User: The target is the HTH-type transcriptional regulator SarZ from Lactobacillaceae.

Target sequence: MAADVKPRLIDDQLCVAVYNANKLFNHFYIETLKPYGLTFPQYIALCVLWEQDKLTVNEIGERVSLDSGTLTPLLRRLETNGWVKRTRSKVDERQVVVKLTAKAKSKRDEIYQHVTDCQDLLNYDDDTYVNSRSAMFDLSDRLKAVEGEDLSAK

Starting minibinder: HISPEARAEARELLRLVERVIEVMQEYRRSGAKDSEYRRELSRIGDRIYDATERFAKAMGEDVLDFDRRYLYGNYEDQREYLRRLLAQ

Computed backbone of the complex, before any changes:
């Protein structure tokens, strides 16, 4: 059925590029983080705490753009595996404070170096890295802007 | 095919995953600032943690491998997986 709409060929479509990149990204970080028993979101949460320890669950969630329904089981798994401790805040008992364990502090440089070594295989120069990151932020902003639309009604 | 124990755990996990998706949508519509939705999300997340451990054990899977597939950060994919599993 020929229509007035003339879509791009499949290899030229942004949605296919994003779909394929996401699959490859996930596989890359699964293999990269396997020696440490971490998922990518767990690694990102540790990175936030390595920059600034003793954050509340909410503060971590704001930094990584994860809501507490996702972040709570993720942090609980990190605690069970000895990476963090979760305690109720003395200032506000409804908040949970997360801090690194000695294990997590001692592993920081090793994990950062390993992830950097794997990332170096991607062979980015600085300009290409920054431009790629900016393109991803732009796509994310565009998608956020339409979250309120009833897409099934179009 | 899955054991009756694994099927029971899958039903519980699916119920929690469907609920967390619903509450996440309500939270986003509220502008992501309503502390009651945030606390409810945290409570559901804790229950998902427990249900995930029971389900993974009943399936004979390592919890980390299960977590890698779909659990944290992609509840829609987990919902579809569980729905397909239970349809059999």
């Amino acid at each position: 059925m020929a229509a007035d709409v003339k879509p791009r060929l499949i290899d030229d479509q942004l949605c296919v590029a994003v779909y394929n990149a996401n699959k490859l990204f996930n596989h890359f970080y699964i293999e990269t983080l396997k020696p440490y028993g971490l998922t990518f979101p767990q690694y990102i949460a540790l990175c936030v705490l390595w920059e600034q320890d003793k954050l509340t669950v909410n503060e971590i969630g704001e930094r990584v753009s994860l809501d507490s329904g996702t972040l709570t089981p993720l942090l609980r798994r990190l605690e069970t595996n000895g990476w963090v401790k979760r305690t109720r805040s003395k200032v506000d008992e409804r908040q949970v404070v997360v801090k690194l364990t000695a294990k997590a502090k001692s592993k920081r440089d090793e994990i950062y170096q390993h992830v950097t070594d794997c990332q170096d295989l991607l062979n980015y120069d600085d300009d290409t890295y920054v431009n790629s990151r900016s393109a991803m932020f732009d796509l994310s902003d565009r998608l956020k802007a339409v979250e309120g639309e009833d897409l099934s009604a179009k | 095919h899955i054991s009756p124990e694994a099927r029971a755990e899958a039903r519980e996990l699916l119920r929690l995953v469907e609920r967390v998706i619903e509450v996440m949508q309500e939270y986003r519509r509220s502008g992501a600032k309503d502390s009651e939705y945030r606390r409810e999300l945290s409570r559901i997340g804790d229950r998902i943690y427990d249900a995930t451990e029971r389900f993974a054990k009943a399936m004979g899977e390592d919890v980390l491998d299960f977590d890698r597939r779909y659990l944290y950060g992609n509840y829609e994919d987990q919902r579809e997986y569980l729905r397909r599993l239970l349809a059999q």

Reply: Every structure and effect described here is computationally predicted rather than measured.

User: Assuming the binder's L71P variant were built, would it beat the starting design at binding?

Reply: Most likely, yes, by a wide predicted margin. L71 sits in a binder loop with no stable contact, whereas proline rests against target T39 and P41, although binder R38 loses its packing with target N58. The ring may both fit this surface and stiffen the loop. This variant becomes the template, the base for further mutations.

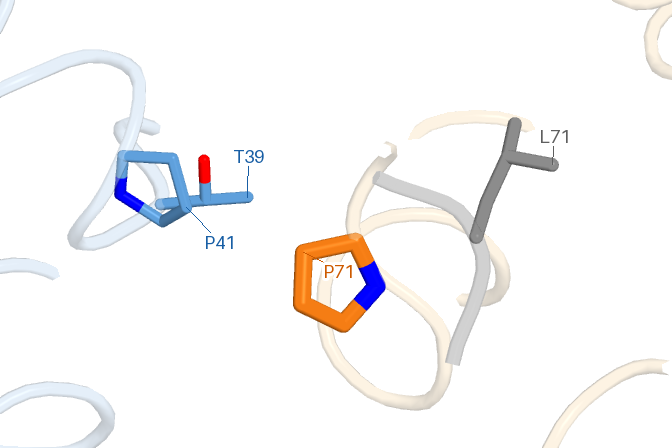
L71P beside target T39 and P41, with the old side chain gray, the new one orange and target residues blue. Throughout, dashed lines are the polar contacts of just the one model drawn; some don't hold up in repeat predictions, and the text doesn't count them.

User: What's the binding verdict on Y49E?

Reply: Unfavorable: much weaker predicted binding. Y49, in binder helix 2, lies against target P73, R76 and R77 and hydrogen-bonds to R77 and T80. With glutamate, the binder cannot be placed reliably. An acid might seem suited to two arginines, but it apparently cannot replace the ring's broad surface. The template keeps Y49.

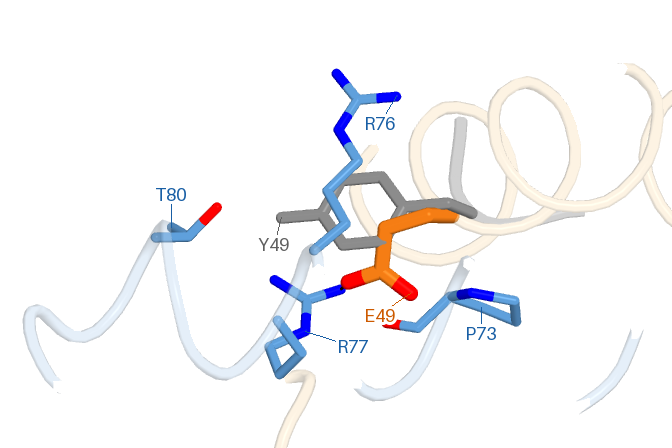
Y49E with target P73, R76, R77 and T80.

User: Is S42A an upgrade over the template for binding?

Reply: No, it's predicted to be a sideways move. This helix 2 serine hydrogen-bonds to target T72, while alanine, lacking the hydroxyl, bonds through its backbone to target S68. Binder P71 also loses contact with target P41. The changes seem to balance, and the template stays as it is.

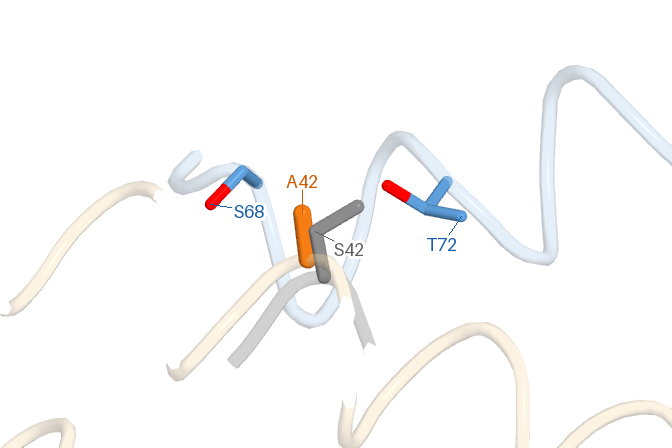
S42A with target S68 and T72.

User: So if I introduce M24R, does binding go down?

Reply: No, predicted binding goes up. M24, in helix 1, leans on target D67 and G69. Arginine instead forms a salt bridge with that aspartate and a hydrogen bond to target T70, so a long, positive side chain probably suits this polar patch better than a greasy one. M24R joins L71P in the template.

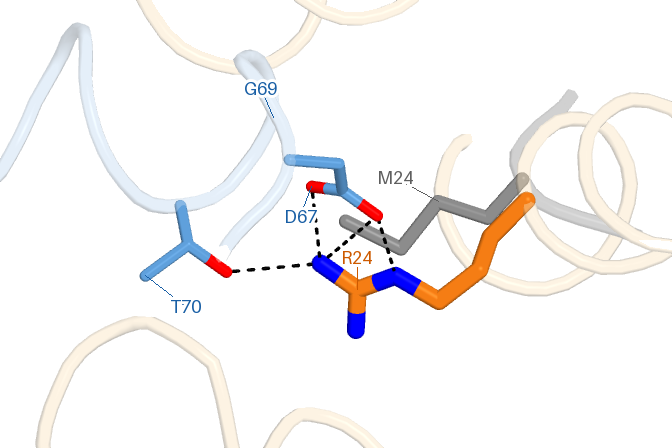
M24R with target D67, G69 and T70.

User: Could R38Q boost the binder's hold on the target?

Reply: No, binding is expected to stay level. R38, in helix 2, bonds through its backbone to target S68. Glutamine touches that serine and hydrogen-bonds to its backbone and side chain. Binder L41 also gains contact with it, but binder S42 loses its backbone bond there. This looks like an even exchange, and R38 stays.

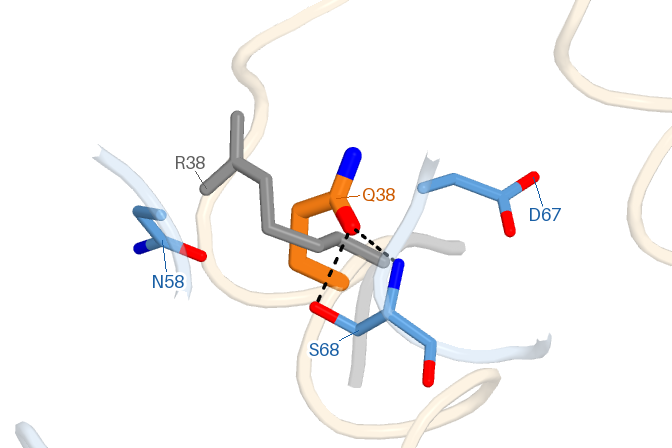
R38Q with target N58, D67 and S68.

User: Give a verdict on G45M: tighter, looser, or same binding?

Reply: Much looser, by prediction. G45, in helix 2, only grazes target G69 and P73, and the methionine variant has no dependable binding arrangement. Having no side chain may be what lets the helix approach the target so closely here. The template keeps glycine.

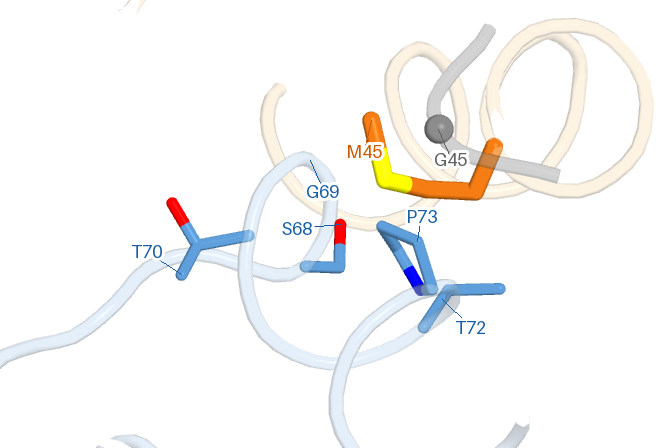
G45M laid onto the template's pose, with target S68, G69, T70, T72 and P73.

User: Assuming the R29M variant were built, would it beat the template?

Reply: Probably not; they're predicted to be even. Neither arginine nor methionine makes a lasting target contact from this helix 1 position, which is presumably why removing the charge matters little. The mutation is not carried forward.

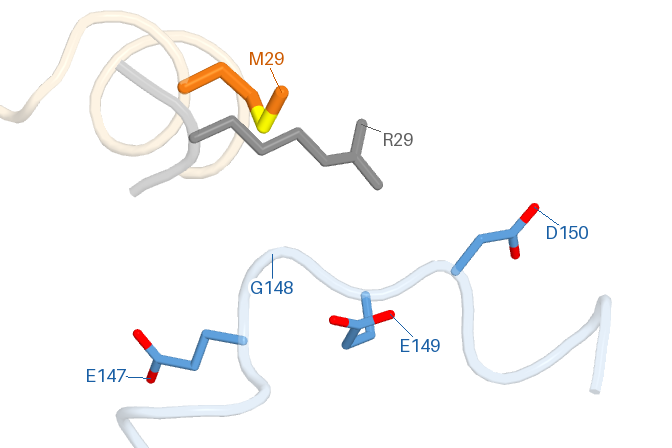
R29M with target E147, G148, E149 and D150.

User: What's the binding verdict on S42L+G45F?

Reply: Unfavorable: computed binding is far weaker. In the template's helix 2, S42 hydrogen-bonds to target S68 and T72, and G45 skims target G69 and P73. With both enlarged, the binder's placement becomes uncertain. Crowding would agree with G45M, though the two mutations' effects cannot be separated. Neither is kept.

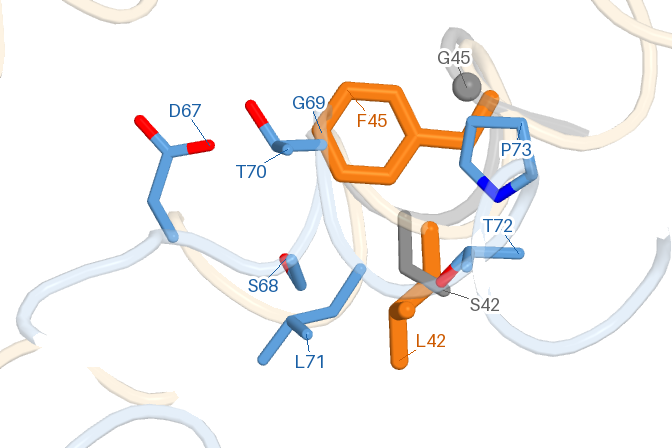
S42L+G45F laid onto the template's pose, with target residues D67 through P73.

User: Is E53D+Y75Q an upgrade over the template?

Reply: No, it's a large predicted downgrade. In helix 2, the shorter D53 retains the salt bridge to target R77. In helix 4, Y75 covers target G69 and hydrogen-bonds to its backbone, while glutamine only brushes G69 and T70. Binder L64 gains contact with target G37. Losing the tyrosine's contacts is a plausible cause, but shortening the acid could also matter. The template is unchanged.

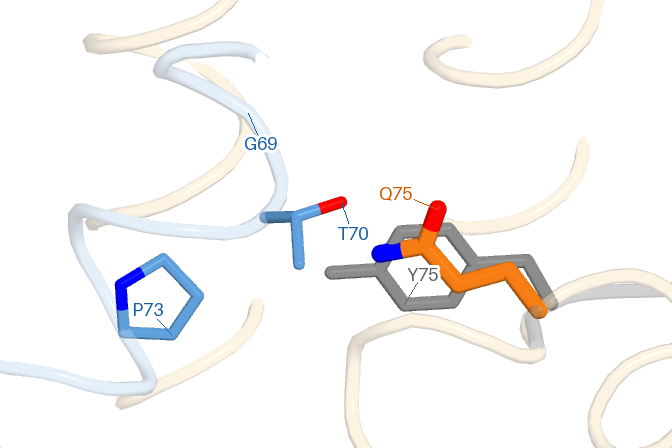
Y75Q with target G69, T70 and P73.

User: So if I introduce L41V, does binding go down?

Reply: Yes, predicted binding drops sharply. L41, in helix 2, sits against target D67. Valine meets target S68 and G69 instead, and binder S42 loses its backbone bond to S68. Shorter and branched nearer the backbone, valine may alter how the helix seats. L41 stays.

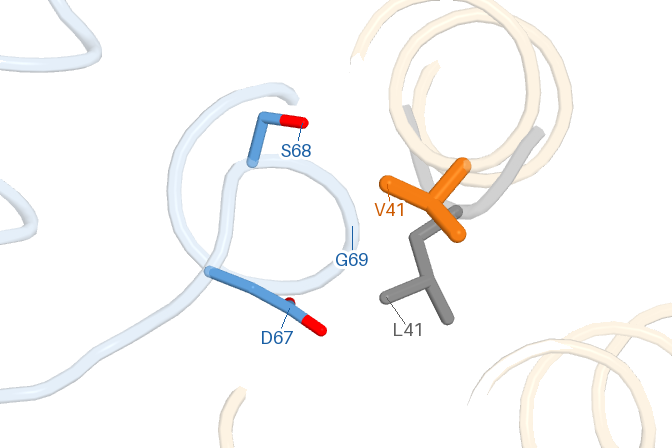
L41V with target D67, S68 and G69.

User: Could Y27F boost binding?

Reply: No, modelled binding stays level. Y27, in helix 1, makes only glancing contact with target D67, and phenylalanine makes no consistent contact. The hydroxyl evidently contributes little, and the mutation is not adopted.

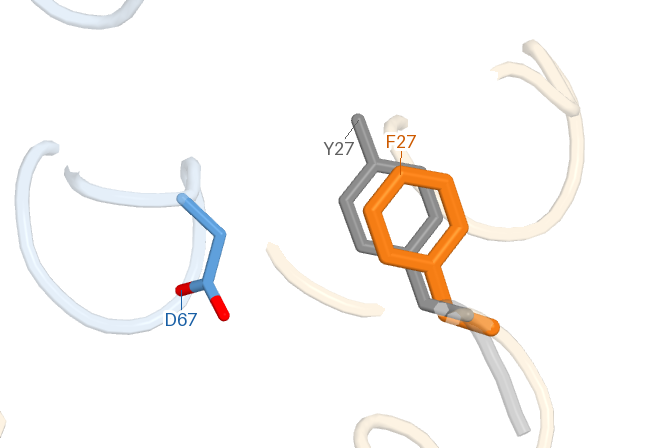
Y27F with target D67.

User: Give a verdict on Y27R+Y72G: tighter, looser, or same?

Reply: Tighter, according to the prediction. Where Y27 hardly reaches target D67, arginine presses against it and forms a salt bridge. In the binder loop, Y72 rests on target P73 and L74, while glycine only skims target P41, T70 and L74. Binder R38 also gains packing and a hydrogen bond with target N58. The added charge pair may help, as may a more flexible loop, but neither mutation is tested alone. Both enter the template.

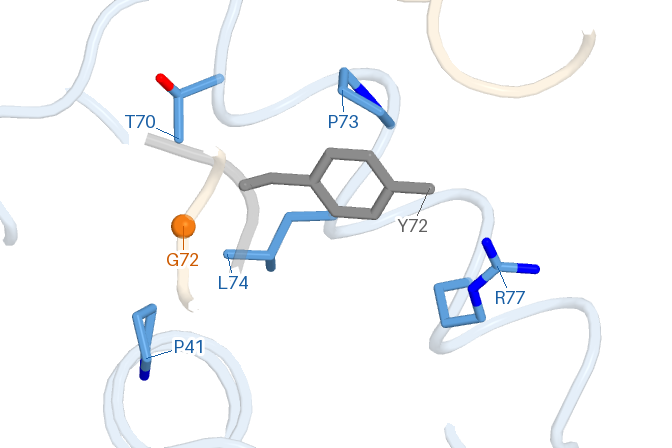
Y72G with target P41, T70, P73, L74 and R77.

User: Assuming Y49D+P71Y were built, would it beat the template?

Reply: Probably not; it's predicted to fall far short. The pair removes the helix 2 tyrosine that engages target P73, R76, R77 and T80, along with the loop proline that meets target P41. No trustworthy complex emerges. This echoes Y49E, another acid at that position, although P71Y may contribute too. Both are left out.

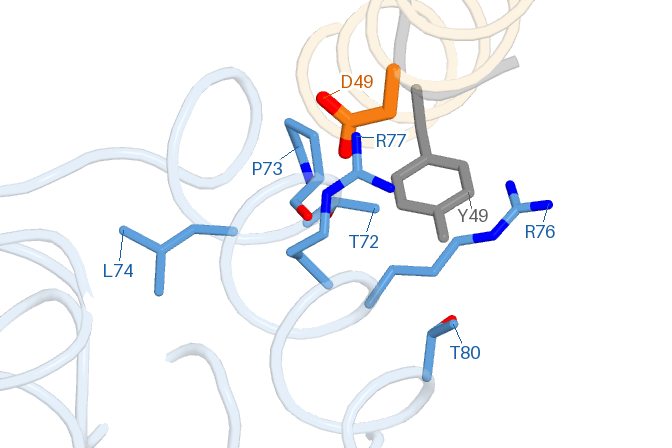
Y49D laid onto the template's pose, with target T72, P73, L74, R76, R77 and T80.

User: What's the binding verdict on V20E?

Reply: Unfavorable: much weaker binding is expected. V20, in helix 1, lightly touches target G69. Glutamate makes fuller contact there but brings its negative charge close to target D67. Binder R24 loses its hydrogen bond to target T70, and binder R38 and S42 lose their backbone bonds to target S68. Repulsion probably unsettles the whole patch, and V20 stays.

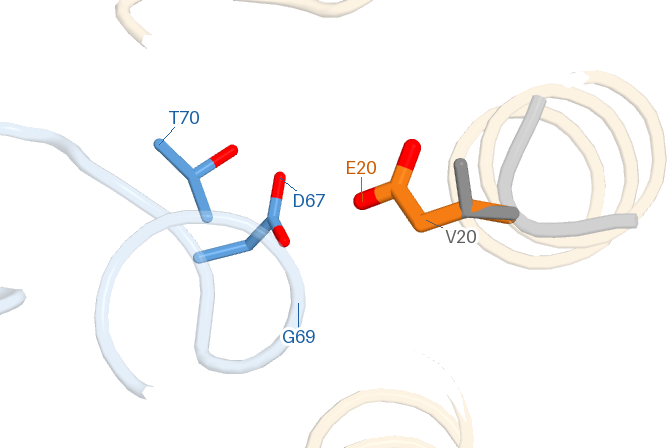
V20E with target D67, G69 and T70.

User: Is S42A an upgrade on the current template?

Reply: No, it's again a sideways move in the prediction. Alanine keeps the backbone bond to target S68 and gives up the side-chain bond to target T72. The same result in two backgrounds suggests that this hydroxyl is dispensable. The template retains serine.

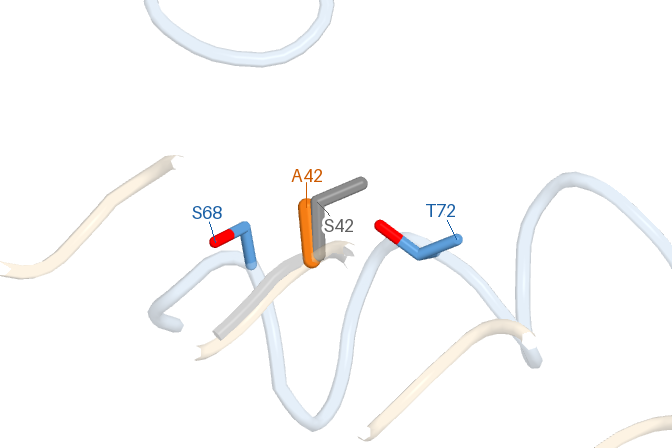
S42A beside target S68 and T72.

User: So if I introduce R38M+Y75R, does binding go down?

Reply: Yes, computed binding drops steeply. In helix 2, M38 still touches target N58 and keeps the backbone bond to target S68, but loses the hydrogen bond to N58. In helix 4, R75 bonds to the backbone of target G69 without the tyrosine's packing. Binder R27 also loses its salt bridge to target D67. Any of these losses could contribute, and neither mutation is kept.

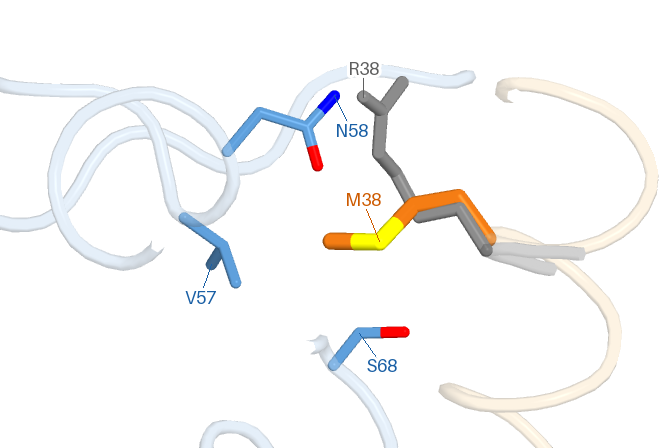
R38M with target V57, N58 and S68.

User: Could G45M+L64N boost binding?

Reply: No, it's predicted to reduce binding greatly. In the template, G45 lies just within reach of target G69, T72 and P73, while L64, in helix 3, contacts target G37. The variant has no reliable docked position. G45M alone behaves similarly in an earlier template, so crowding could be enough to explain this, leaving the effect of L64N unknown. The template stands.

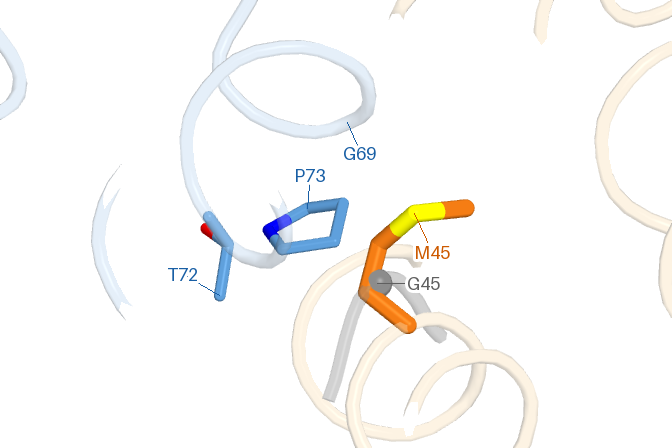
G45M with target G69, T72 and P73.

User: Give a verdict on T52A: tighter, looser, or same?

Reply: Looser, by prediction. T52, in helix 2, has only marginal contact with target R77, and alanine has none that persists. So small a contact change does not clearly explain the loss. T52 stays.

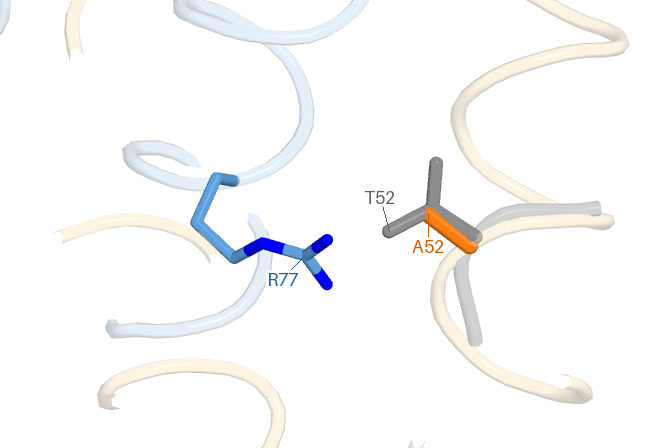
T52A with target R77.

User: Which design comes out best overall?

Reply: The one carrying M24R+Y27R+L71P+Y72G, which has a confidently modelled interface and is predicted to bind far better than the start.

Its sequence: HISPEARAEARELLRLVERVIEVRQERRRSGAKDSEYRRELSRIGDRIYDATERFAKAMGEDVLDFDRRYPGGNYEDQREYLRRLLAQ

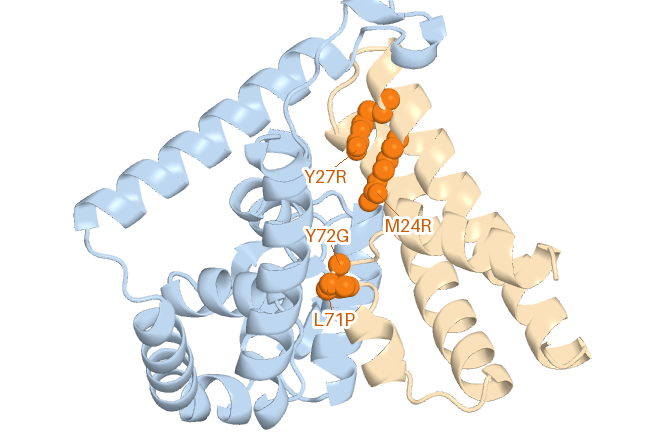
The whole final complex, with the target pale blue, the binder pale orange and side chains that differ from the start as orange spheres.

User: What does this target want from a binder?

Reply: The predictions favor complementary charges at two patches. Target D67 pairs with binder R24 and R27, while target R76 pairs with binder D46 and D50, and target R77 with E53 and the binder's own D67. Support for those acids comes from their contacts, since no variant removes their charge.

They also favor a close fit along binder helix 2: tyrosine at 49 against target P73, R76 and R77, glycine at 45, leucine at 41 and threonine at 52. Elsewhere on the binder, proline at 71 suits target P41, and tyrosine at 75 appears useful over target G69, although it is only replaced in paired mutations. There is some latitude for alanine at 42, glutamine at 38 and methionine at 29.

The predictions argue against bulk at binder position 45, an acid in place of Y49, valine in place of L41, and a negative charge at position 20, next to target D67.